# Tuning a minibinder for a Hymenobacter nucleotidyl transferase domain

The target is a polymerase nucleotidyl transferase domain-containing protein from Hymenobacter.

Target sequence: MQQLPLSLDYVRQVVAEYFADKPVKKVQVFGSYARGEATAESDLDLLLEMEHPVGFAFFDYARNLEERLGLKVDVGTGVSEYIMRYIQRDLKTIYERAQRQAA

Starting binder, the first template: SKMTKKEIKKELKDLKIFFKENPDIKISDNIMKMIAESLFKSVSKESRKLLIEQAEEYADDPQMKRLYDYLKELLKKQ

This is the structural model for those sequences.
């Protein structure tokens, strides 16, 4: 177990290992972790861009990440520009699946 | 500047339409809370009851119900 608050480098490592075999294209962090303001009590707030819907398996992601990371993890899918109007602009991409032909 | 009554009604209608048109989007609890907080800050204290009443009209939608519930919690804290 790493000490809280976690470094984003450690979060990146765990997220990349966990999602490598999942239908997830991209993971972004927001909230206090994205702003560099996290405390030991802060949630890790994640937005996932899915390759396709996964039904109820989606809810397992937060639980499994909480077990691996040792803190509360709040997980949702990535949202449109419309919803982004309500969110502070401190999104950081921490995982993105390699794309064919992408540079 | 604060939203007018007309803008409040439109904003909640547009949110209802967005949730209906995007059933596969999973709005996390903290994002829903941030939406509620943003809406609450965007209206005057006098308009907060109107905001919540308008959200209640759409609460047959599960996502609008979540939003409505968070707005009620915010009102209790002020």
């Amino acid at each position: 177990m790493q000490q809280l608050p976690l470094s984003l480098d450690y979060v990146r490592q765990v997220v990349a290992e966990y999602f490598a075999d999942k239908p997830v294209k991209k993971v972004q962090v927001f909230g206090s972790y994205a702003r560099g303001e996290a405390t030991a009590e802060s949630d890790l707030d994640l937005l996932l861009e899915m390759e396709h819907p996964v039904g109820f398996a989606f809810f397992d992601y937060a639980r499994n990440l909480e077990e691996r990371l040792g803190l509360k993890v709040d997980v949702g899918t990535g949202v449109s520009e419309y919803i982004m109007r309500y969110i502070q602009r401190d999104l950081k991409t921490i995982y993105e699946r390699a794309q064919r032909q992408a540079a | 500047s604060k939203m007018t009554k007309k803008e409040i009604k439109k904003e909640l209608k547009d949110l209802k339409i967005f949730f209906k048109e995007n059933p596969d989007i999973k709005i996390s609890d903290n994002i829903m809370k941030m939406i509620a907080e943003s809406l609450f800050k965007s209206v005057s204290k006098e308009s907060r009851k109107l905001l919540i009443e308008q959200a209640e009209e759409y609460a047959d939608d599960p996502q609008m119900k979540r939003l409505y519930d968070y707005l009620k919690e915010l009102l209790k804290k002020q």

Every structure and binding outcome here comes from computation, not experiment.

## Trial 1: E11W + S38Q

What does E11W + S38Q do to the binder?

Prediction: It is expected to be a much weaker binder, and the template stays. Glu11, in the binder's first helix, forms a salt bridge with target Arg85 and a hydrogen bond to target Tyr86. Ser38, in its second helix, rests against that same tyrosine. Tryptophan cannot supply the negative charge, a plausible cost, but the variant has no reliable pose and either mutation could be responsible.

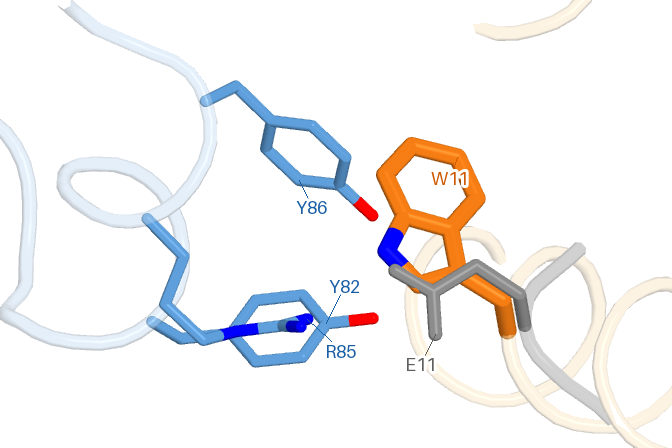
E11W overlaid on the earlier pose near target Tyr82, Arg85 and Tyr86, with the old side chain gray, the new one orange and target residues blue. Here and below, any dashes link polar atoms that lie close in one sampled model; the text goes by what most predictions agree on, which may be fewer bonds.

## Trial 2: I35M

How does I35M, in the second helix, compare with the template?

Prediction: It ranks worse and is dropped. Binder Ile35 nestles against Ile83 and Tyr86 on a target helix. Methionine is also hydrophobic, but unbranched and more flexible, so it may fill this space less snugly. Its own contacts are uncertain.

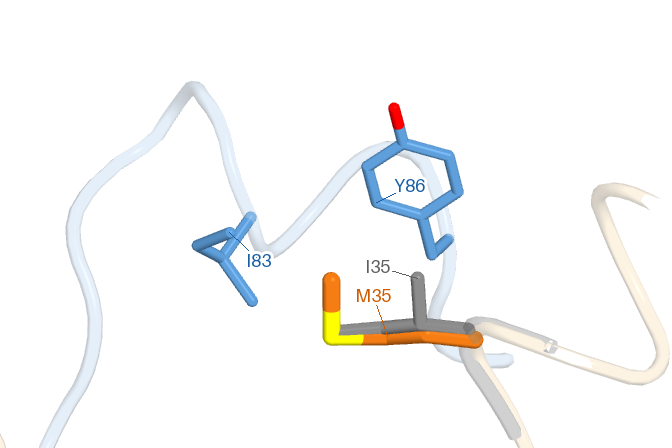
I35M overlaid on the earlier pose, beside target Ile83 and Tyr86.

## Trial 3: L15H + S38D

What follows from L15H + S38D?

Prediction: The calculation strongly disfavors the pair. Binder Leu15, in the first helix, lies against target Tyr82 and Tyr86 and shares a backbone hydrogen bond with Tyr82. Histidine brings polarity to this aromatic patch, while Asp38 would put a negative charge beside Tyr86. Either might fit poorly, and no dependable pose emerges.

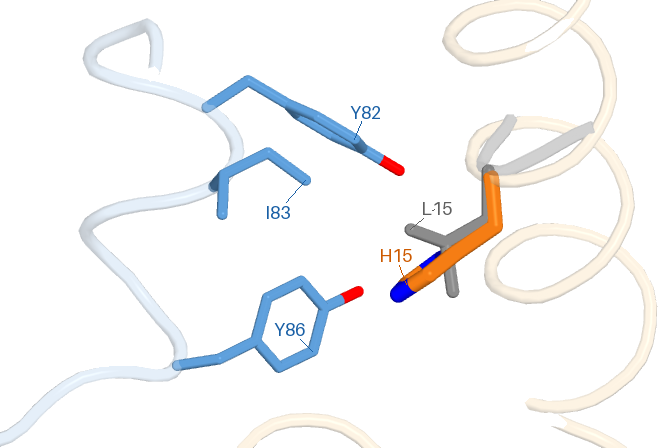
L15H overlaid on the earlier pose, with target Tyr82, Ile83 and Tyr86.

## Trial 4: L39G

How does the second helix take L39G?

Prediction: The mutation is predicted to impair binding severely. Binder Leu39 leans on target Tyr86. Glycine has no side chain to offer the ring and tends to loosen helices; both effects could explain why the variant cannot be placed with confidence.

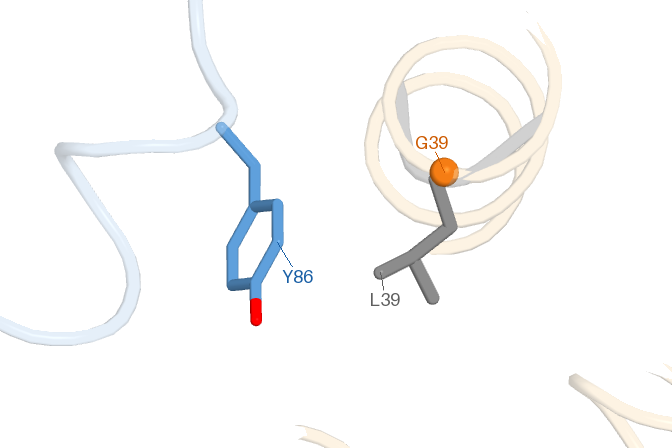
L39G overlaid on the earlier pose, next to target Tyr86.

## Trial 5: E11Y + M34G

Where does E11Y + M34G rank?

Prediction: Far worse than the template, with no trustworthy pose. Binder Met34, in the second helix, touches target Phe30 and Ile87, and glycine removes that side chain. Tyrosine at binder position 11 also gives up the charge pairing with target Arg85. The two likely costs cannot be separated.

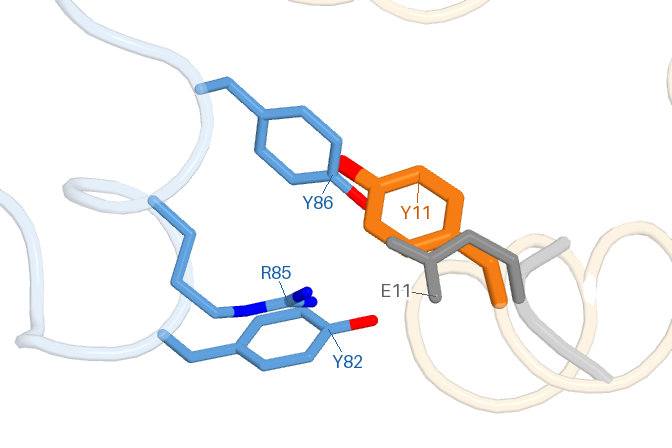
E11Y overlaid on the earlier pose, near target Tyr82, Arg85 and Tyr86.

## Trial 6: L15H + K26E

What is the effect of L15H + K26E?

Prediction: Binding is predicted to diminish sharply. Lys26, in the loop between the binder's first two helices, lies along target Phe58 and Thr77 and hydrogen-bonds to Thr77, backbone to backbone. Glutamate could keep that bond in principle, but it is shorter and oppositely charged. With His15 also present and the pose unresolved, the cause remains open.

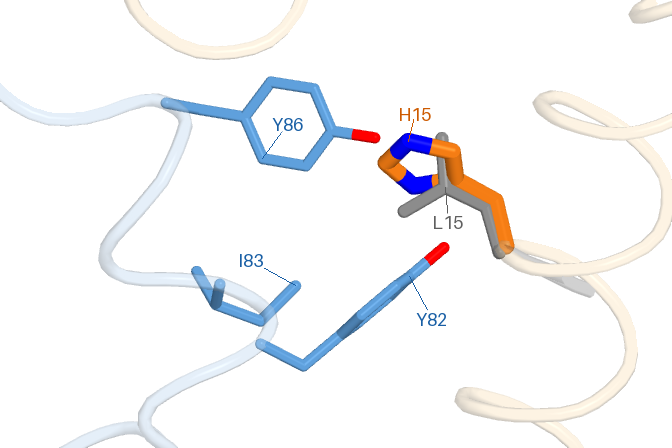
L15H overlaid on the earlier pose, beside target Tyr82, Ile83 and Tyr86.

## Trial 7: E11V + D29N

How does E11V + D29N fare?

Prediction: The pair is heavily disfavored by the calculation. Binder Asp29, at the start of the second helix, makes a backbone hydrogen bond with target Asp74 despite their like charges. Asparagine should ease that repulsion, but Val11 can form neither of Glu11's polar bonds. Any benefit may be masked, and the binder's placement is uncertain.

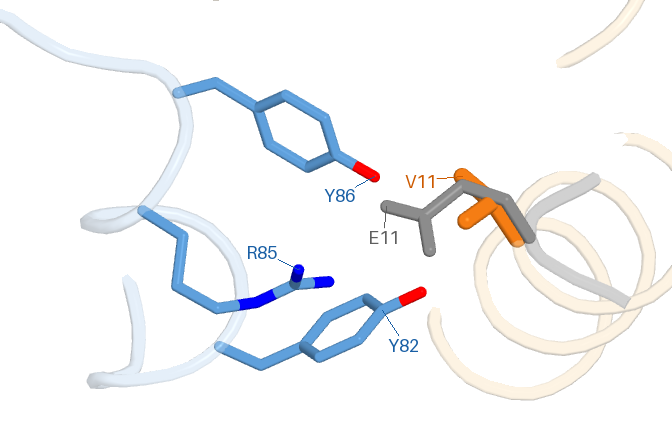
E11V overlaid on the earlier pose, with target Tyr82, Arg85 and Tyr86.

## Trial 8: F18L + I35T

What happens with F18L + I35T?

Prediction: The variant ranks much worse. Phe18, in the binder's first helix, covers target Ser80, Tyr82 and Ile83. Leucine offers less surface, and threonine is smaller and more polar than binder Ile35. Both probably thin the hydrophobic cover around target Ile83, though no firm pose confirms it.

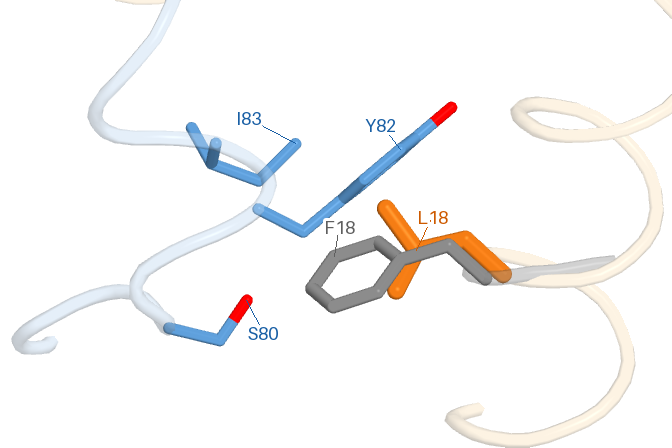
F18L overlaid on the earlier pose, near target Ser80, Tyr82 and Ile83.

## Trial 9: E11D + D14E

What comes of exchanging acids in the first helix with E11D + D14E?

Prediction: A weaker binder is expected, so the template stands. Binder Asp14 only grazes target Tyr82. Aspartate at position 11 keeps the charge but is a carbon shorter, and may struggle to reach target Arg85 and Tyr86. This is tentative, since Glu14 comes with it and the pose is unreliable.

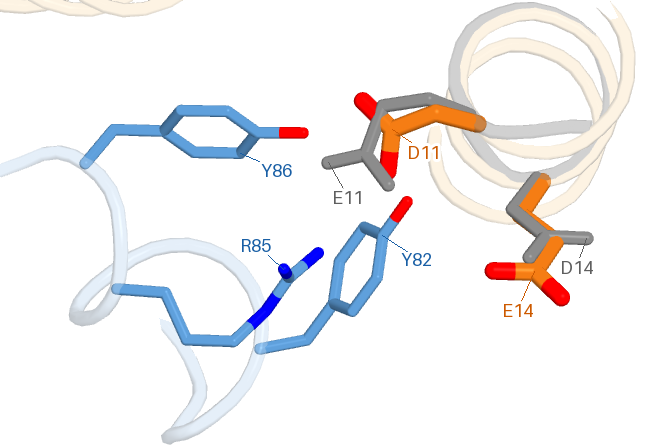
E11D and D14E overlaid on the earlier pose, with target Tyr82, Arg85 and Tyr86.

## Trial 10: E11W + N30Y

How does the calculation judge E11W + N30Y?

Prediction: It is strongly disfavored and yields no settled pose. Asn30, early in the binder's second helix, hydrogen-bonds to target Asp43, Asp45 and Asp74. A small amide suits this acidic cluster, which tyrosine might crowd. Trp11 also forfeits the salt bridge, so neither mutation can take the blame alone.

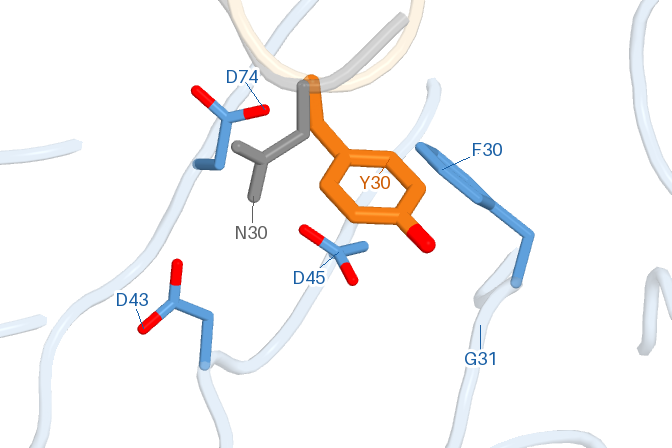
N30Y overlaid on the earlier pose, among target Phe30, Gly31, Asp43, Asp45 and Asp74.

## Trial 11: F18L

What does F18L do by itself?

Prediction: It is predicted to impair binding greatly, even with binder Ile35 intact. Leucine's position on the target is unclear, but hydrophobicity alone seems insufficient. Phenylalanine's broad ring probably spans target Ser80, Tyr82 and Ile83 better.

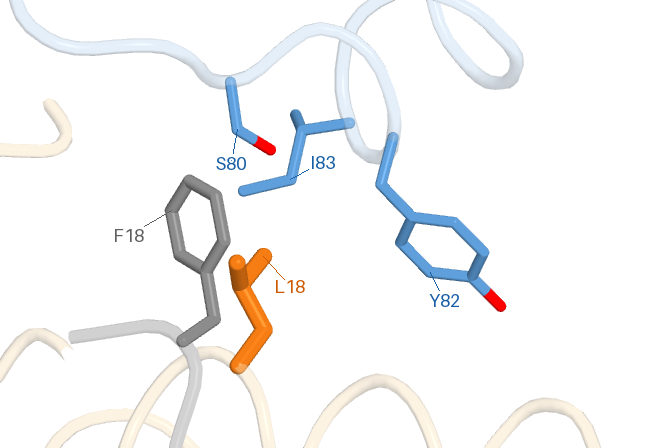
F18L with target Ser80, Tyr82 and Ile83.

## Trial 12: E11S + D14Y

Where does E11S + D14Y leave the binder?

Prediction: It ranks far worse. Serine is short and neutral, a poor substitute for glutamate opposite target Arg85, while Tyr14 adds bulk near target Tyr82. Without a credible pose, the lost salt bridge is only a suspect.

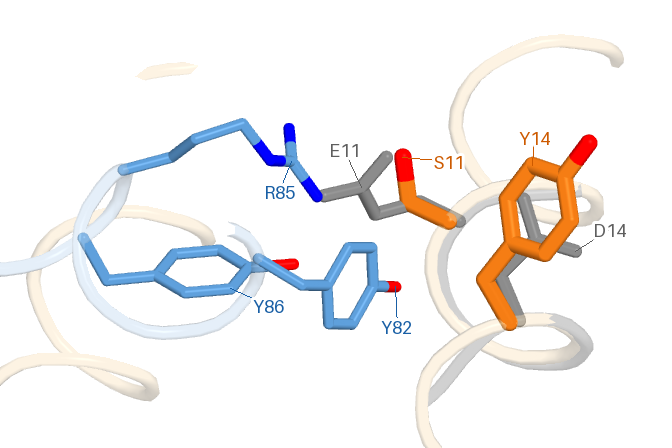
E11S and D14Y overlaid on the earlier pose, near target Tyr82, Arg85 and Tyr86.

## Trial 13: I25L

How does the binder's loop respond to I25L?

Prediction: The variant ranks about level with the template, which is kept. Binder Ile25 brushes target Thr77, Gly78 and Val79, whereas leucine makes no lasting contact. Binder Lys26 loses its hold on target Phe58 and Thr77, while binder Ser38 gains a hydrogen bond to the backbone of target Tyr86. These shifts may offset each other.

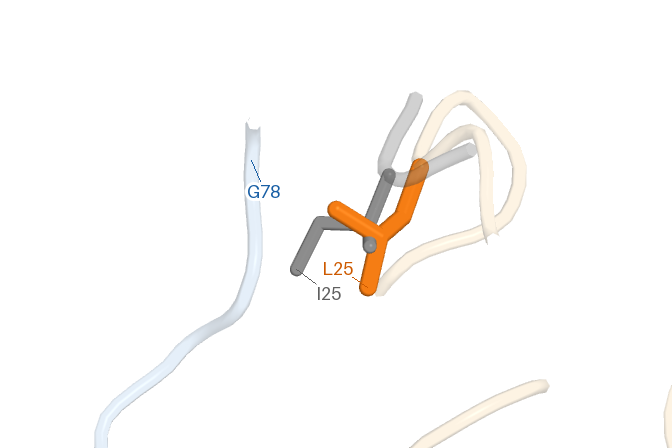
I25L near target Gly78, with the earlier binder overlaid on the new pose.

## Trial 14: S38K

What does S38K bring on its own?

Prediction: It is predicted to boost binding, and the variant becomes the template. Like serine, binder Lys38 rests against target Tyr86. Its long hydrocarbon stem may cover the ring better, and its positive charge could suit an aromatic neighbor. No new contact appears, however, so the contacts alone do not explain the gain.

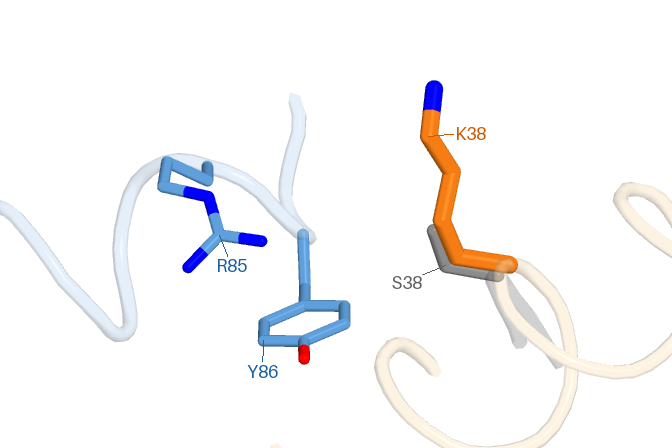
S38K beside target Arg85 and Tyr86.

## Trial 15: L15Y + D24A

How does L15Y + D24A compare with the template, which now carries Lys38?

Prediction: It is expected to be a far weaker binder. Asp24, in the binder's loop, touches target Pro53, and alanine would shrink that contact. Tyrosine may be too bulky for Leu15's place against target Tyr82 and Tyr86. The pose is too uncertain to favor either explanation.

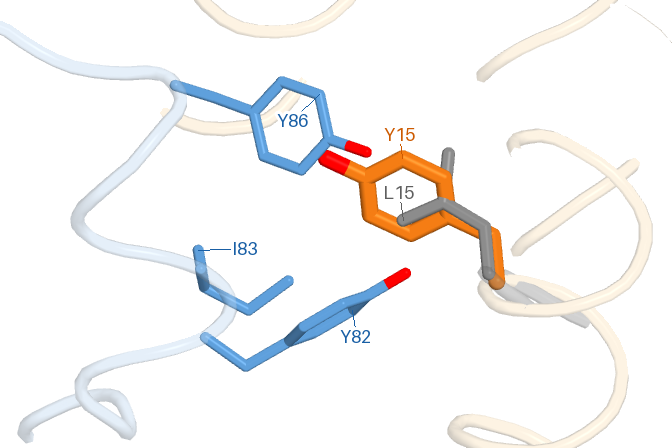
L15Y overlaid on the earlier pose, with target Tyr82, Ile83 and Tyr86.

## Trial 16: M34Q + D61N

What results from M34Q + D61N?

Prediction: The pair is predicted to improve binding greatly and joins Lys38 in the template. Binder Gln34 keeps methionine's contact with target Ile87, gives up target Phe30, and adds a hydrogen bond to the backbone of target Gln88. An amide of similar length can thus provide both packing and a polar anchor.

Binder Asn30 now touches target Phe30, while losing its hydrogen bond to target Asp43 and its side-chain contacts with target Asp74. Binder position 61, in a loop, has no persistent target contact before or after. Gln34 is therefore the likelier contributor, but neither mutation is tested alone.

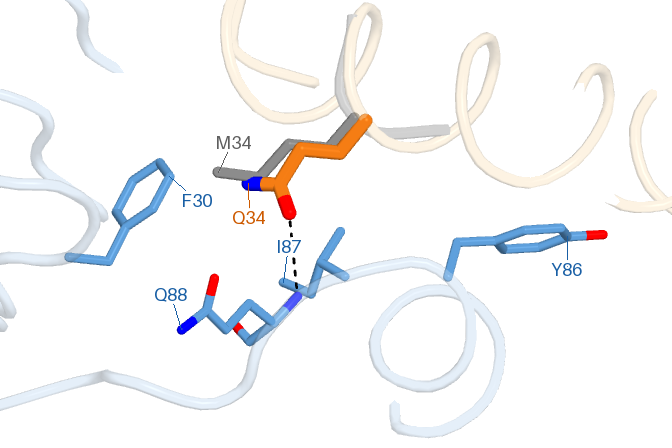
M34Q with target Phe30, Tyr86, Ile87 and Gln88.

## Trial 17: L15N

How does L15N perform in this template?

Prediction: It ranks much worse and is discarded. Binder Asn15 keeps the backbone hydrogen bond with target Tyr82 and adds hydrogen bonds to target Tyr82 and Tyr86. Binder Asp14 also gains a backbone hydrogen bond with Tyr82. Yet leucine's packing against both rings is gone, suggesting that nonpolar fit matters more here than extra polar bonds.

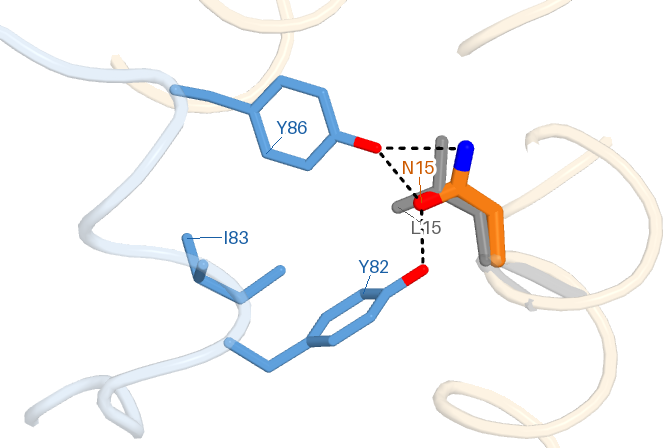
L15N beside target Tyr82, Ile83 and Tyr86.

## Trial 18: D24R + I35L

What does D24R + I35L do?

Prediction: It is predicted to diminish binding substantially, leaving the template unchanged. Arginine puts a long, positive side chain where binder Asp24 meets target Pro53. Leucine shifts Ile35's branch point, which may spoil the fit against target Ile83 and Tyr86. No convincing pose distinguishes these possibilities.

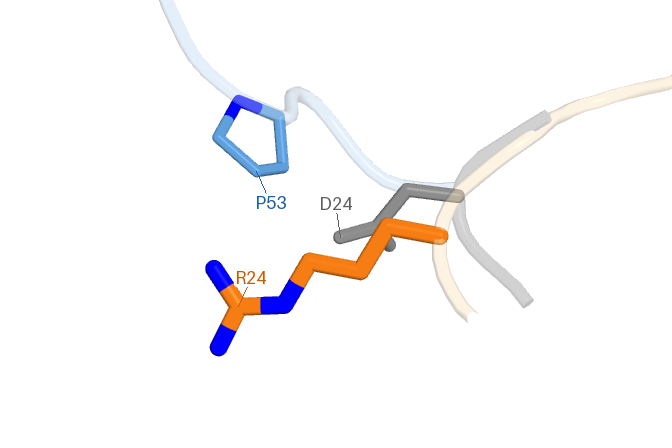
D24R near target Pro53.

## What the target wants from a binder

The best design overall comes from trial 16 and carries M34Q + S38K + D61N. It ranks far better than the start, with a confidently predicted interface.

Final sequence: SKMTKKEIKKELKDLKIFFKENPDIKISDNIMKQIAEKLFKSVSKESRKLLIEQAEEYADNPQMKRLYDYLKELLKKQ

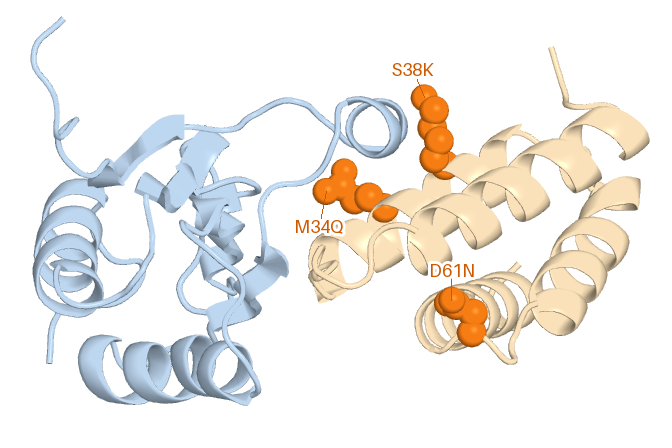
The whole final complex, with the target pale blue, the binder pale orange and the side chains that differ from the start as orange spheres.

The predictions favor well-fitted hydrophobic cover over target Tyr82, Ile83 and Tyr86, supplied by binder Leu15, Phe18, Ile35 and Leu39. Single mutations argue against a polar amide at 15, a smaller aliphatic side chain at 18, methionine at 35 and glycine at 39. Binder Ile31, never varied, extends this cover to target Phe30, Leu47 and Ile87.

Around that core, the predictions favor lysine at binder position 38 against target Tyr86 and, probably, glutamine at 34 reaching the backbone of target Gln88. Glutamate at 11, paired with target Arg85, looks worth keeping: every replacement ranks worse, though each comes with a second mutation. Binder Asn30 bonds to target Asp45, and binder Asp24 and Lys26 line target Pro53, Phe58 and Thr77, but their individual importance is less certain.

Above all, the predictions discourage giving up packing against the two target tyrosines, even in exchange for more hydrogen bonds.